The starting design is an 84-residue minibinder against a Chlamydomonas protein containing a HicB-like antitoxin domain. Every structure and outcome here comes from prediction, with nothing measured.

Target sequence: MKVSFVGVHFVFGPEWNEIWVPDVGGACVMASSIDEAMADITSQLEACLEDYTDTGRDIPPASDEAKAMVKAADMLKDFQVEMPGAYPQPTAQHVVVVTCELMDGRDSANVPSSYVPSGPDKGKHQPIYAK

Starting binder: MREVIRFLLEFQLDSDYPEDFVDRVEDMVVEVVSSGKSPDEAIEKAIERFEEIAREYFDEGRARRLAKRMKSALKHIVFIALFA

Predicted starting complex, target first:
Amino acid sequence: MKVSFVGVHFVFGPEWNEIWVPDVGGACVMASSIDEAMADITSQLEACLEDYTDTGRDIPPASDEAKAMVKAADMLKDFQVEMPGAYPQPTAQHVVVVTCELMDGRDSANVPSSYVPSGPDKGKHQPIYAK
Amino acid sequence: MREVIRFLLEFQLDSDYPEDFVDRVEDMVVEVVSSGKSPDEAIEKAIERFEEIAREYFDEGRARRLAKRMKSALKHIVFIALFA
């Protein structure tokens, strides 16, 4: 199954590119070039969506370009507040489209929200992760 | 800077992971960043140690998927921790 999200490309410096997909938690990468960042965010988005399934969360709806830009800007502001001096002001901010493929297991696991594999109690038996 | 590492870990993990799992990963990243390794060496070590920790909390398949997702995240976290 193919899914697409709007990403926001920030340029913080000559070799400091980040792409954030604000709708999907953890879908954020840093790379020295935009080409590398686009490749990395595609793989990262796929992995993050797998984590949604692993944790029993529905795949989030994709924002349009305007909403994604606002979300990403708000997230950057929060980062700058929490980590003063860590992030310069970006010199550019662009929208991109990030498309990835969800695996067959994801399609097979598309069941009612009450059907969540008992992740932490499955075979690993680490009860400290029982929710 | 421990507080920066914690903030970025929680952002990148983006779900209700066990608090002691997150504590152990935070401690590991602090140790690796403070070890005097080069940035590339620190990133490689953090990725390795993350998967080891994750295998203590999750089954093999889930731990491997989480470690795959966190490779880029750990690169990002170590970079910011060393230069922030």

The binder meets the target mainly through two helices. Its first lays V4, F7, L8 and F11 against a hydrophobic patch made of target M75, F79 and M83. Its fourth runs from an acidic target helix bearing D51 and D54 to the strands bearing W16 and M30. Each variant is compared with the incumbent, the best design so far, and its changes carry forward only if it takes over.

What happens with D59→Y and R62→K? Binder D59, in a loop, has no steady partner, while R62, on the fourth helix, rests against target D54.

Result: The pair is predicted to be harmless, and the incumbent stays. Y59 reaches target I128 and Y129, but the binder shifts and loses hydrogen bonds to target D51 and R57, perhaps cancelling any gain.

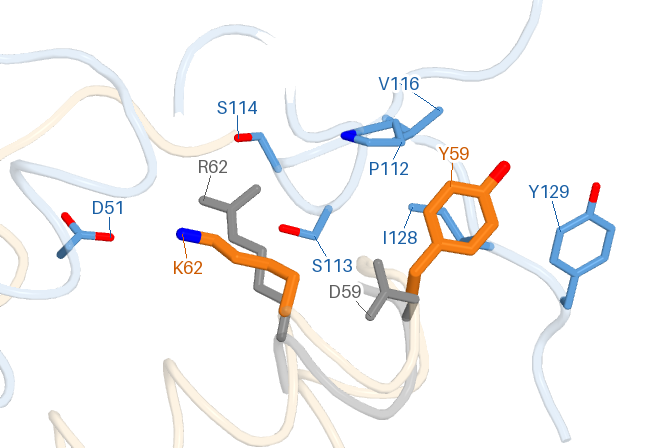
D59→Y and R62→K near target D51, I128 and Y129, with old side chains gray, new ones orange and target residues blue. These views use one predicted model apiece and draw its polar contacts as dashes; the text follows the consensus of the predictions, so the two can differ.

How do Y17→R and P18→I fare? In the binder's first loop, Y17 hydrogen-bonds to target D51 and P18 grazes target I128 and Y129.

Result: They are predicted to be very harmful, and the variant cannot be placed reliably on the target. The loop may depend on the tyrosine's bond, the proline's rigidity or both.

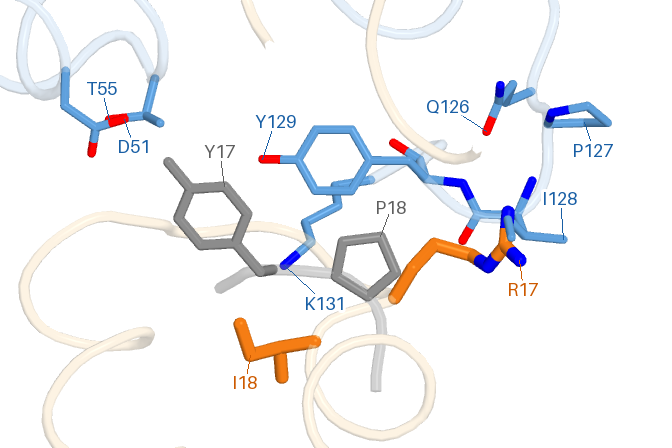
Y17→R and P18→I, overlaid on the incumbent's pose near target D51, T55, I128 and Y129.

What about E56→Q with R62→W? Binder E56, on the third helix, makes no lasting contact, and R62 lies against target D54.

Result: This variant is predicted to be harmless, without displacing the incumbent. W62 finds target Y115 and P127, possibly offsetting lost polar links to target D51 and R57. Q56 stays out of contact.

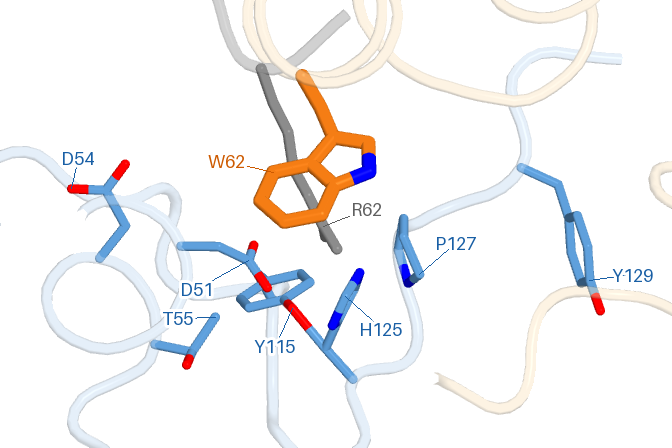
R62→W near target D54, Y115 and P127.

What do S15→E and S72→L do? Binder S15, in the first loop, brushes target D51, T55 and R57, and S72, on the fourth helix, skims target C28, V29 and Q44.

Result: Together they are predicted to be helpful, giving a new incumbent. L72 nestles against target V29, D40 and Q44, and binder K68 gains a salt bridge to target E50. E15 sits near the like-charged target D51, so leucine filling spare room is the likelier cause, though neither change is tested alone.

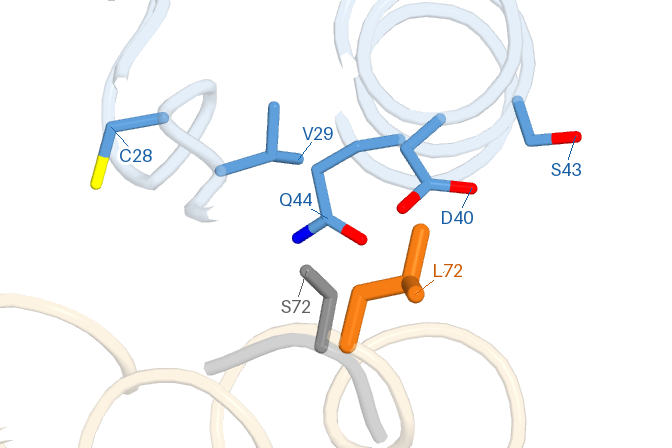
S72→L beside target V29, D40 and Q44.

What does H76→I do? This fourth-helix histidine hydrogen-bonds to target E18 and Y87 and leans on target M30.

Result: The change is predicted to be severely harmful. The binder adopts a different pose, with I76 against target F79, M83 and Y87. Isoleucine's side chain cannot hydrogen-bond, which suggests that the histidine's polar ring helps set the binder's orientation.

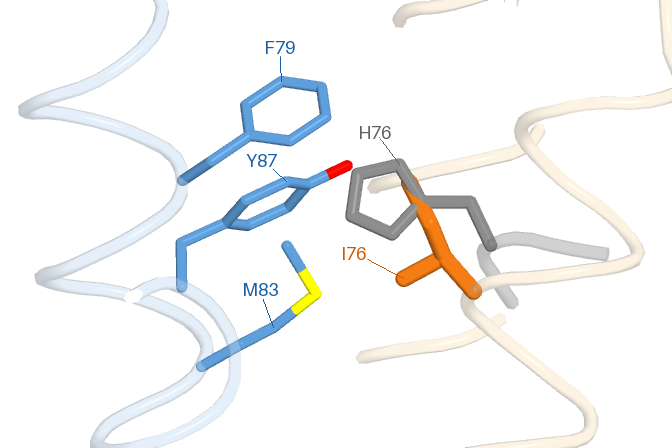
H76→I, with the old binder overlaid on the variant's pose, near target F79, M83 and Y87.

How does D14→E compare? Binder D14, in the first loop, touches target G25 and forms a salt bridge with target R57.

Result: It is predicted to be harmless, and is not kept. E14 still touches G25 but loses the bridge, which therefore seems dispensable.

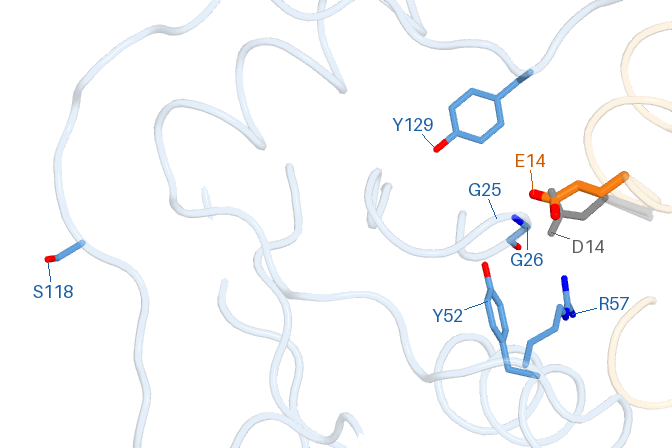
D14→E near target G25 and R57.

What follows from Q12→Y? Binder Q12, on the first helix, only grazes target G26, C28 and Q44.

Result: This change is predicted to be helpful and joins the incumbent. Y12 lies against target G26 and C28 and hydrogen-bonds to the C28 backbone. Glycine leaves the main chain exposed, which probably suits a flat ring with a polar tip.

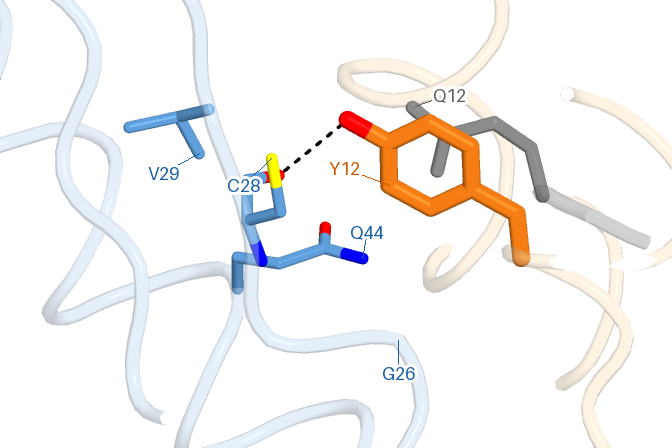
Q12→Y beside target G26 and C28.

How do F7→V and Y12→R perform? On the binder's first helix, F7 covers target F79, E82 and M83, and Y12 covers target G26 and C28.

Result: The combination is predicted to be harmful. V7 keeps the same neighbours, and R12 bonds to the backbone of target G26 and C28. Losing aromatic surface at either position could outweigh those bonds.

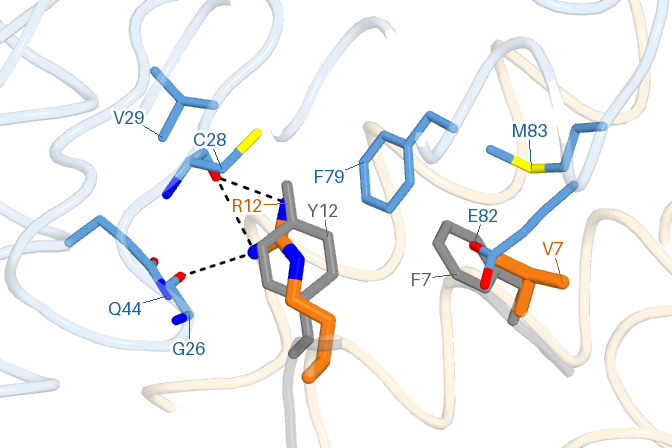
Y12→R and F7→V near target G26, C28, F79 and M83.

What about L72→M? The binder's leucine sits against target V29, D40 and Q44.

Result: Methionine is predicted to be harmful. It touches the same residues, so the contacts offer no explanation, though a branched, less flexible side chain may fit better.

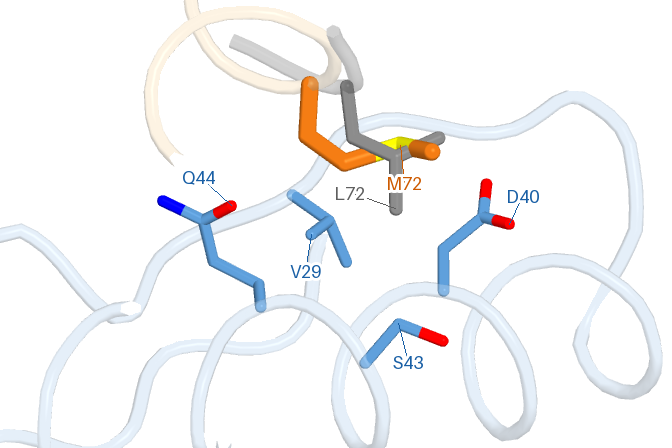
L72→M beside target V29, D40 and Q44.

What comes of R62→V and F79→W? Binder R62 now just brushes target S114, while binder F79, late in the fourth helix, rests on target W16 and M30.

Result: The two are predicted to be harmless, leaving the incumbent in place. W79 keeps the same partners and V62 grazes target Q126. The larger ring apparently fits without adding much.

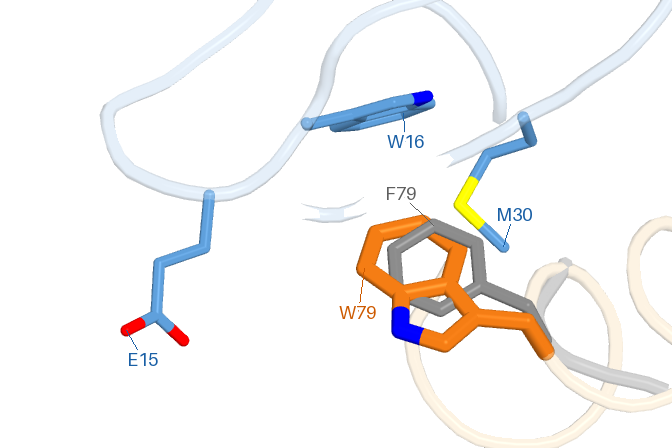
F79→W beside target W16 and M30.

How does E3→R turn out? Binder E3, early in the first helix, has no steady target contact.

Result: Reversing the charge is predicted to be harmless, and is not adopted. R3 only skims target E82, probably too loosely to matter.

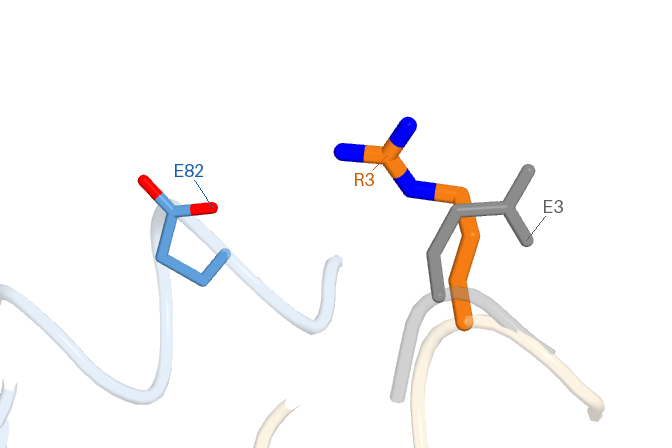
E3→R near target E82.

And V30→A? Binder V30, on the second helix, lies away from the target.

Result: This too is predicted to be harmless and is left behind. A30 is equally out of reach, a likely reason why little changes.

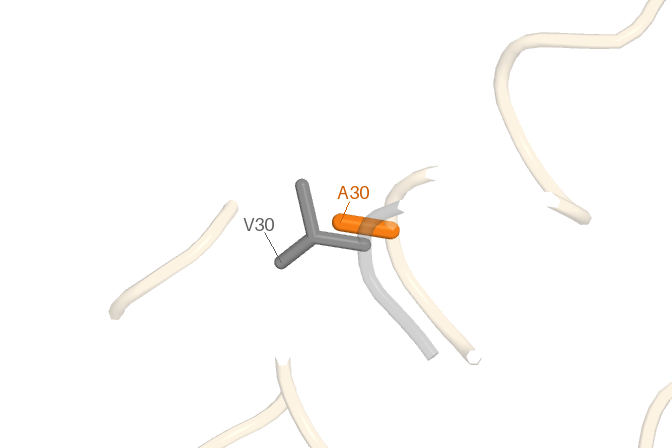
V30→A, with no target residue close enough to draw.

What is the effect of F79→L? The binder's phenylalanine contacts target W16 and M30.

Result: Leucine is predicted to be harmless, and the incumbent stands. L79 loses W16 but keeps M30, which binder I80 now also reaches. The position seems to accept hydrophobic side chains of several sizes.

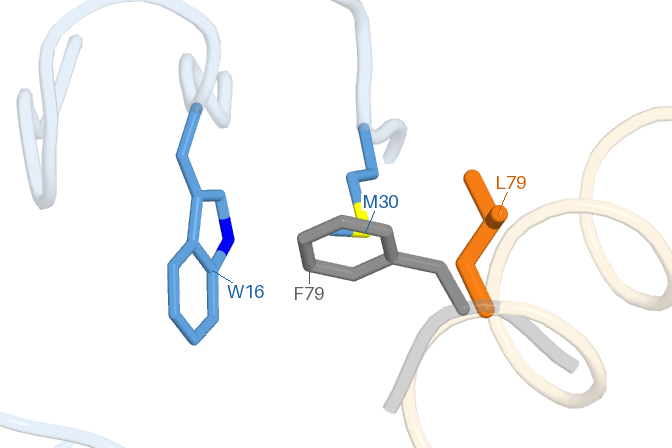
F79→L near target W16 and M30.

What happens with R69→Q and A84→V? Binder R69, on the fourth helix, lies along target A47, C48 and D51, with a salt bridge to D51 and a backbone hydrogen bond to target Q44. A84, at the binder's tip, touches target A86.

Result: These changes are predicted to be harmful. Q69 retains only the bond to Q44, while V84 still meets A86. Uncovering the target helix is a plausible cause, though the valine may contribute.

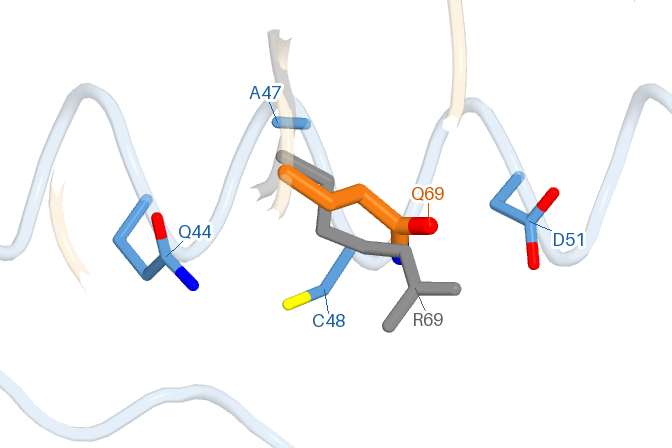
R69→Q near target Q44, A47, C48 and D51.

How do L8→M and Y12→P fare? Binder L8 presses on target F79 and M83, and Y12 on target G26 and C28.

Result: The variant is predicted to be strongly harmful. M8 keeps only M83, and P12 hardly reaches G26. Proline gives up the tyrosine's bond and may distort the first helix, although the blame cannot be separated from M8.

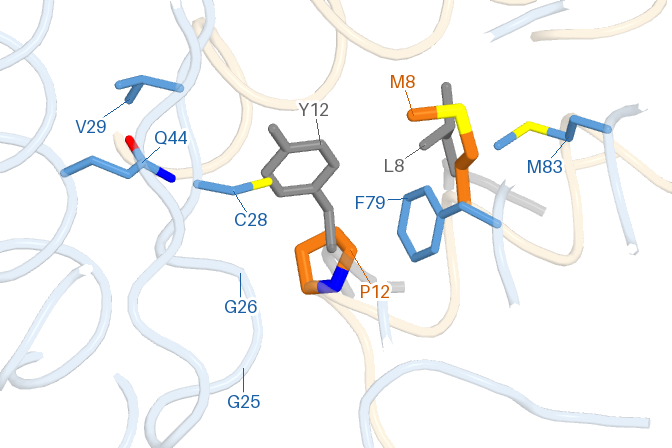
Y12→P and L8→M near target G26, C28, F79 and M83.

What do D16→Y and R69→L bring? Binder D16, in the first loop, has no steady partner, and R69 spans target A47, C48 and D51, pairing its charge with D51.

Result: The pair is predicted to be helpful and becomes the incumbent. L69 covers the same stretch without a salt bridge and keeps the backbone bond to target Q44. Y16 settles on target T55 and R57, and binder Y17 regains its hydrogen bond to D51. Nonpolar coverage may matter more than charge at 69, but the loop could equally supply the gain.

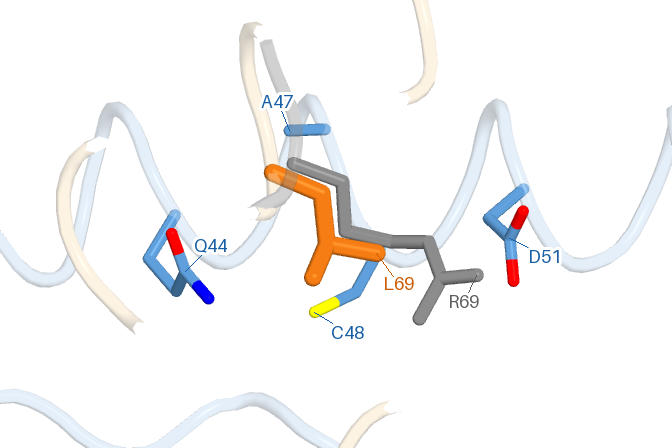
R69→L beside target Q44, A47, C48 and D51.

What about R65→K with L69→M? Binder R65, on the fourth helix, forms a salt bridge with target D54, and L69 covers target A47, C48 and D51.

Result: Together they are predicted to be harmful. Both new residues keep their partners, and binder R62 even gains a bridge to target D51, so the contacts leave the decline unexplained.

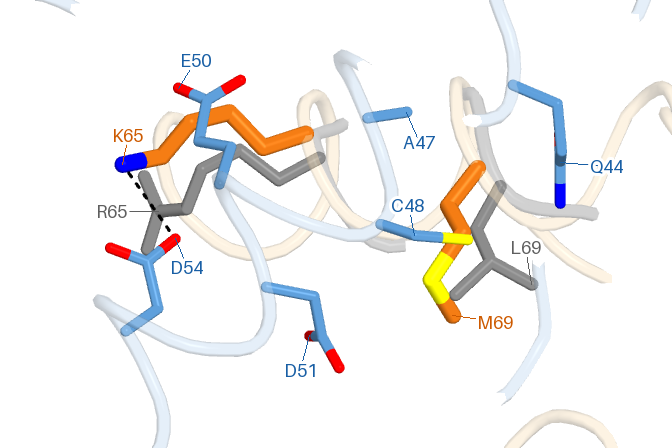
L69→M and R65→K near target A47, C48, D51 and D54.

How do K68→F and A84→W compare? Binder K68, on the fourth helix, touches target A47 and forms a salt bridge with target E50, while A84 meets target A86.

Result: They are predicted to be highly harmful. F68 keeps A47 but loses the bridge, and W84 spreads along the target loop from M83 to A86. Binder K75 loses its bridge to target D40, and H76 its contact with target M30. The missing charge or the added bulk could be responsible.

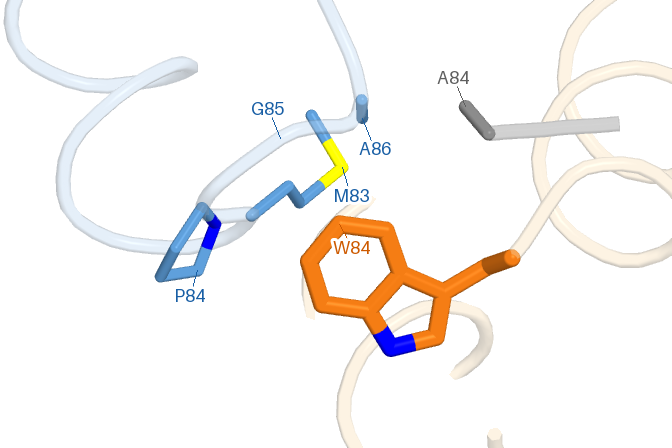
A84→W, with the old binder overlaid on the variant's pose, near target M83, P84, G85 and A86.

The best design carries Q12→Y, S15→E, D16→Y, R69→L and S72→L. It is predicted to bind far better than the start, with a confidently modelled interface.

Final binder: MREVIRFLLEFYLDEYYPEDFVDRVEDMVVEVVSSGKSPDEAIEKAIERFEEIAREYFDEGRARRLAKLMKLALKHIVFIALFA

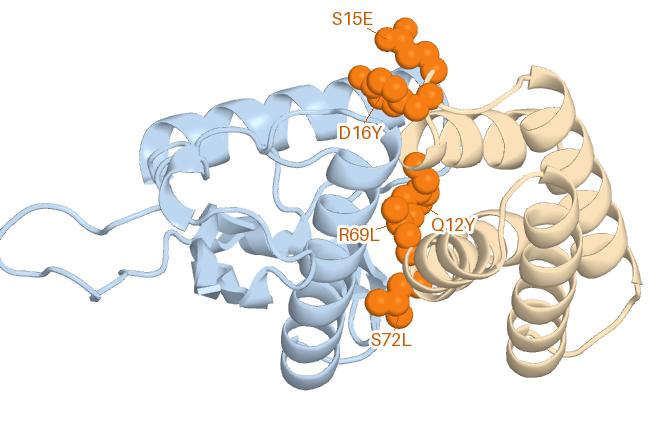
The final complex, with the target pale blue, the binder pale orange and the changed side chains as orange spheres.

For this target, the predictions favor a hydrophobic first helix, with binder V4, F7, L8 and F11 over target M75, F79 and M83, and a tyrosine at 12 against target G26 and C28. On the binder's fourth helix, they favor leucine at 72, histidine at 76 and a hydrophobic residue at 79. Leucine at 69 and tyrosine at 16 are supported as a pair, with binder Y17 bonding to target D51. Binder R65, K68 and K75 supply positive charge opposite target D54, E50, E36 and D40, while binder positions 3, 14, 30 and 62 appear tolerant.

The clearest things to avoid are isoleucine at binder position 76 and methionine at 72. Proline or arginine at 12, glutamine or methionine at 69, replacing Y17 and P18, and large rings at 68 and 84 are also disfavored, though each is seen only in paired changes.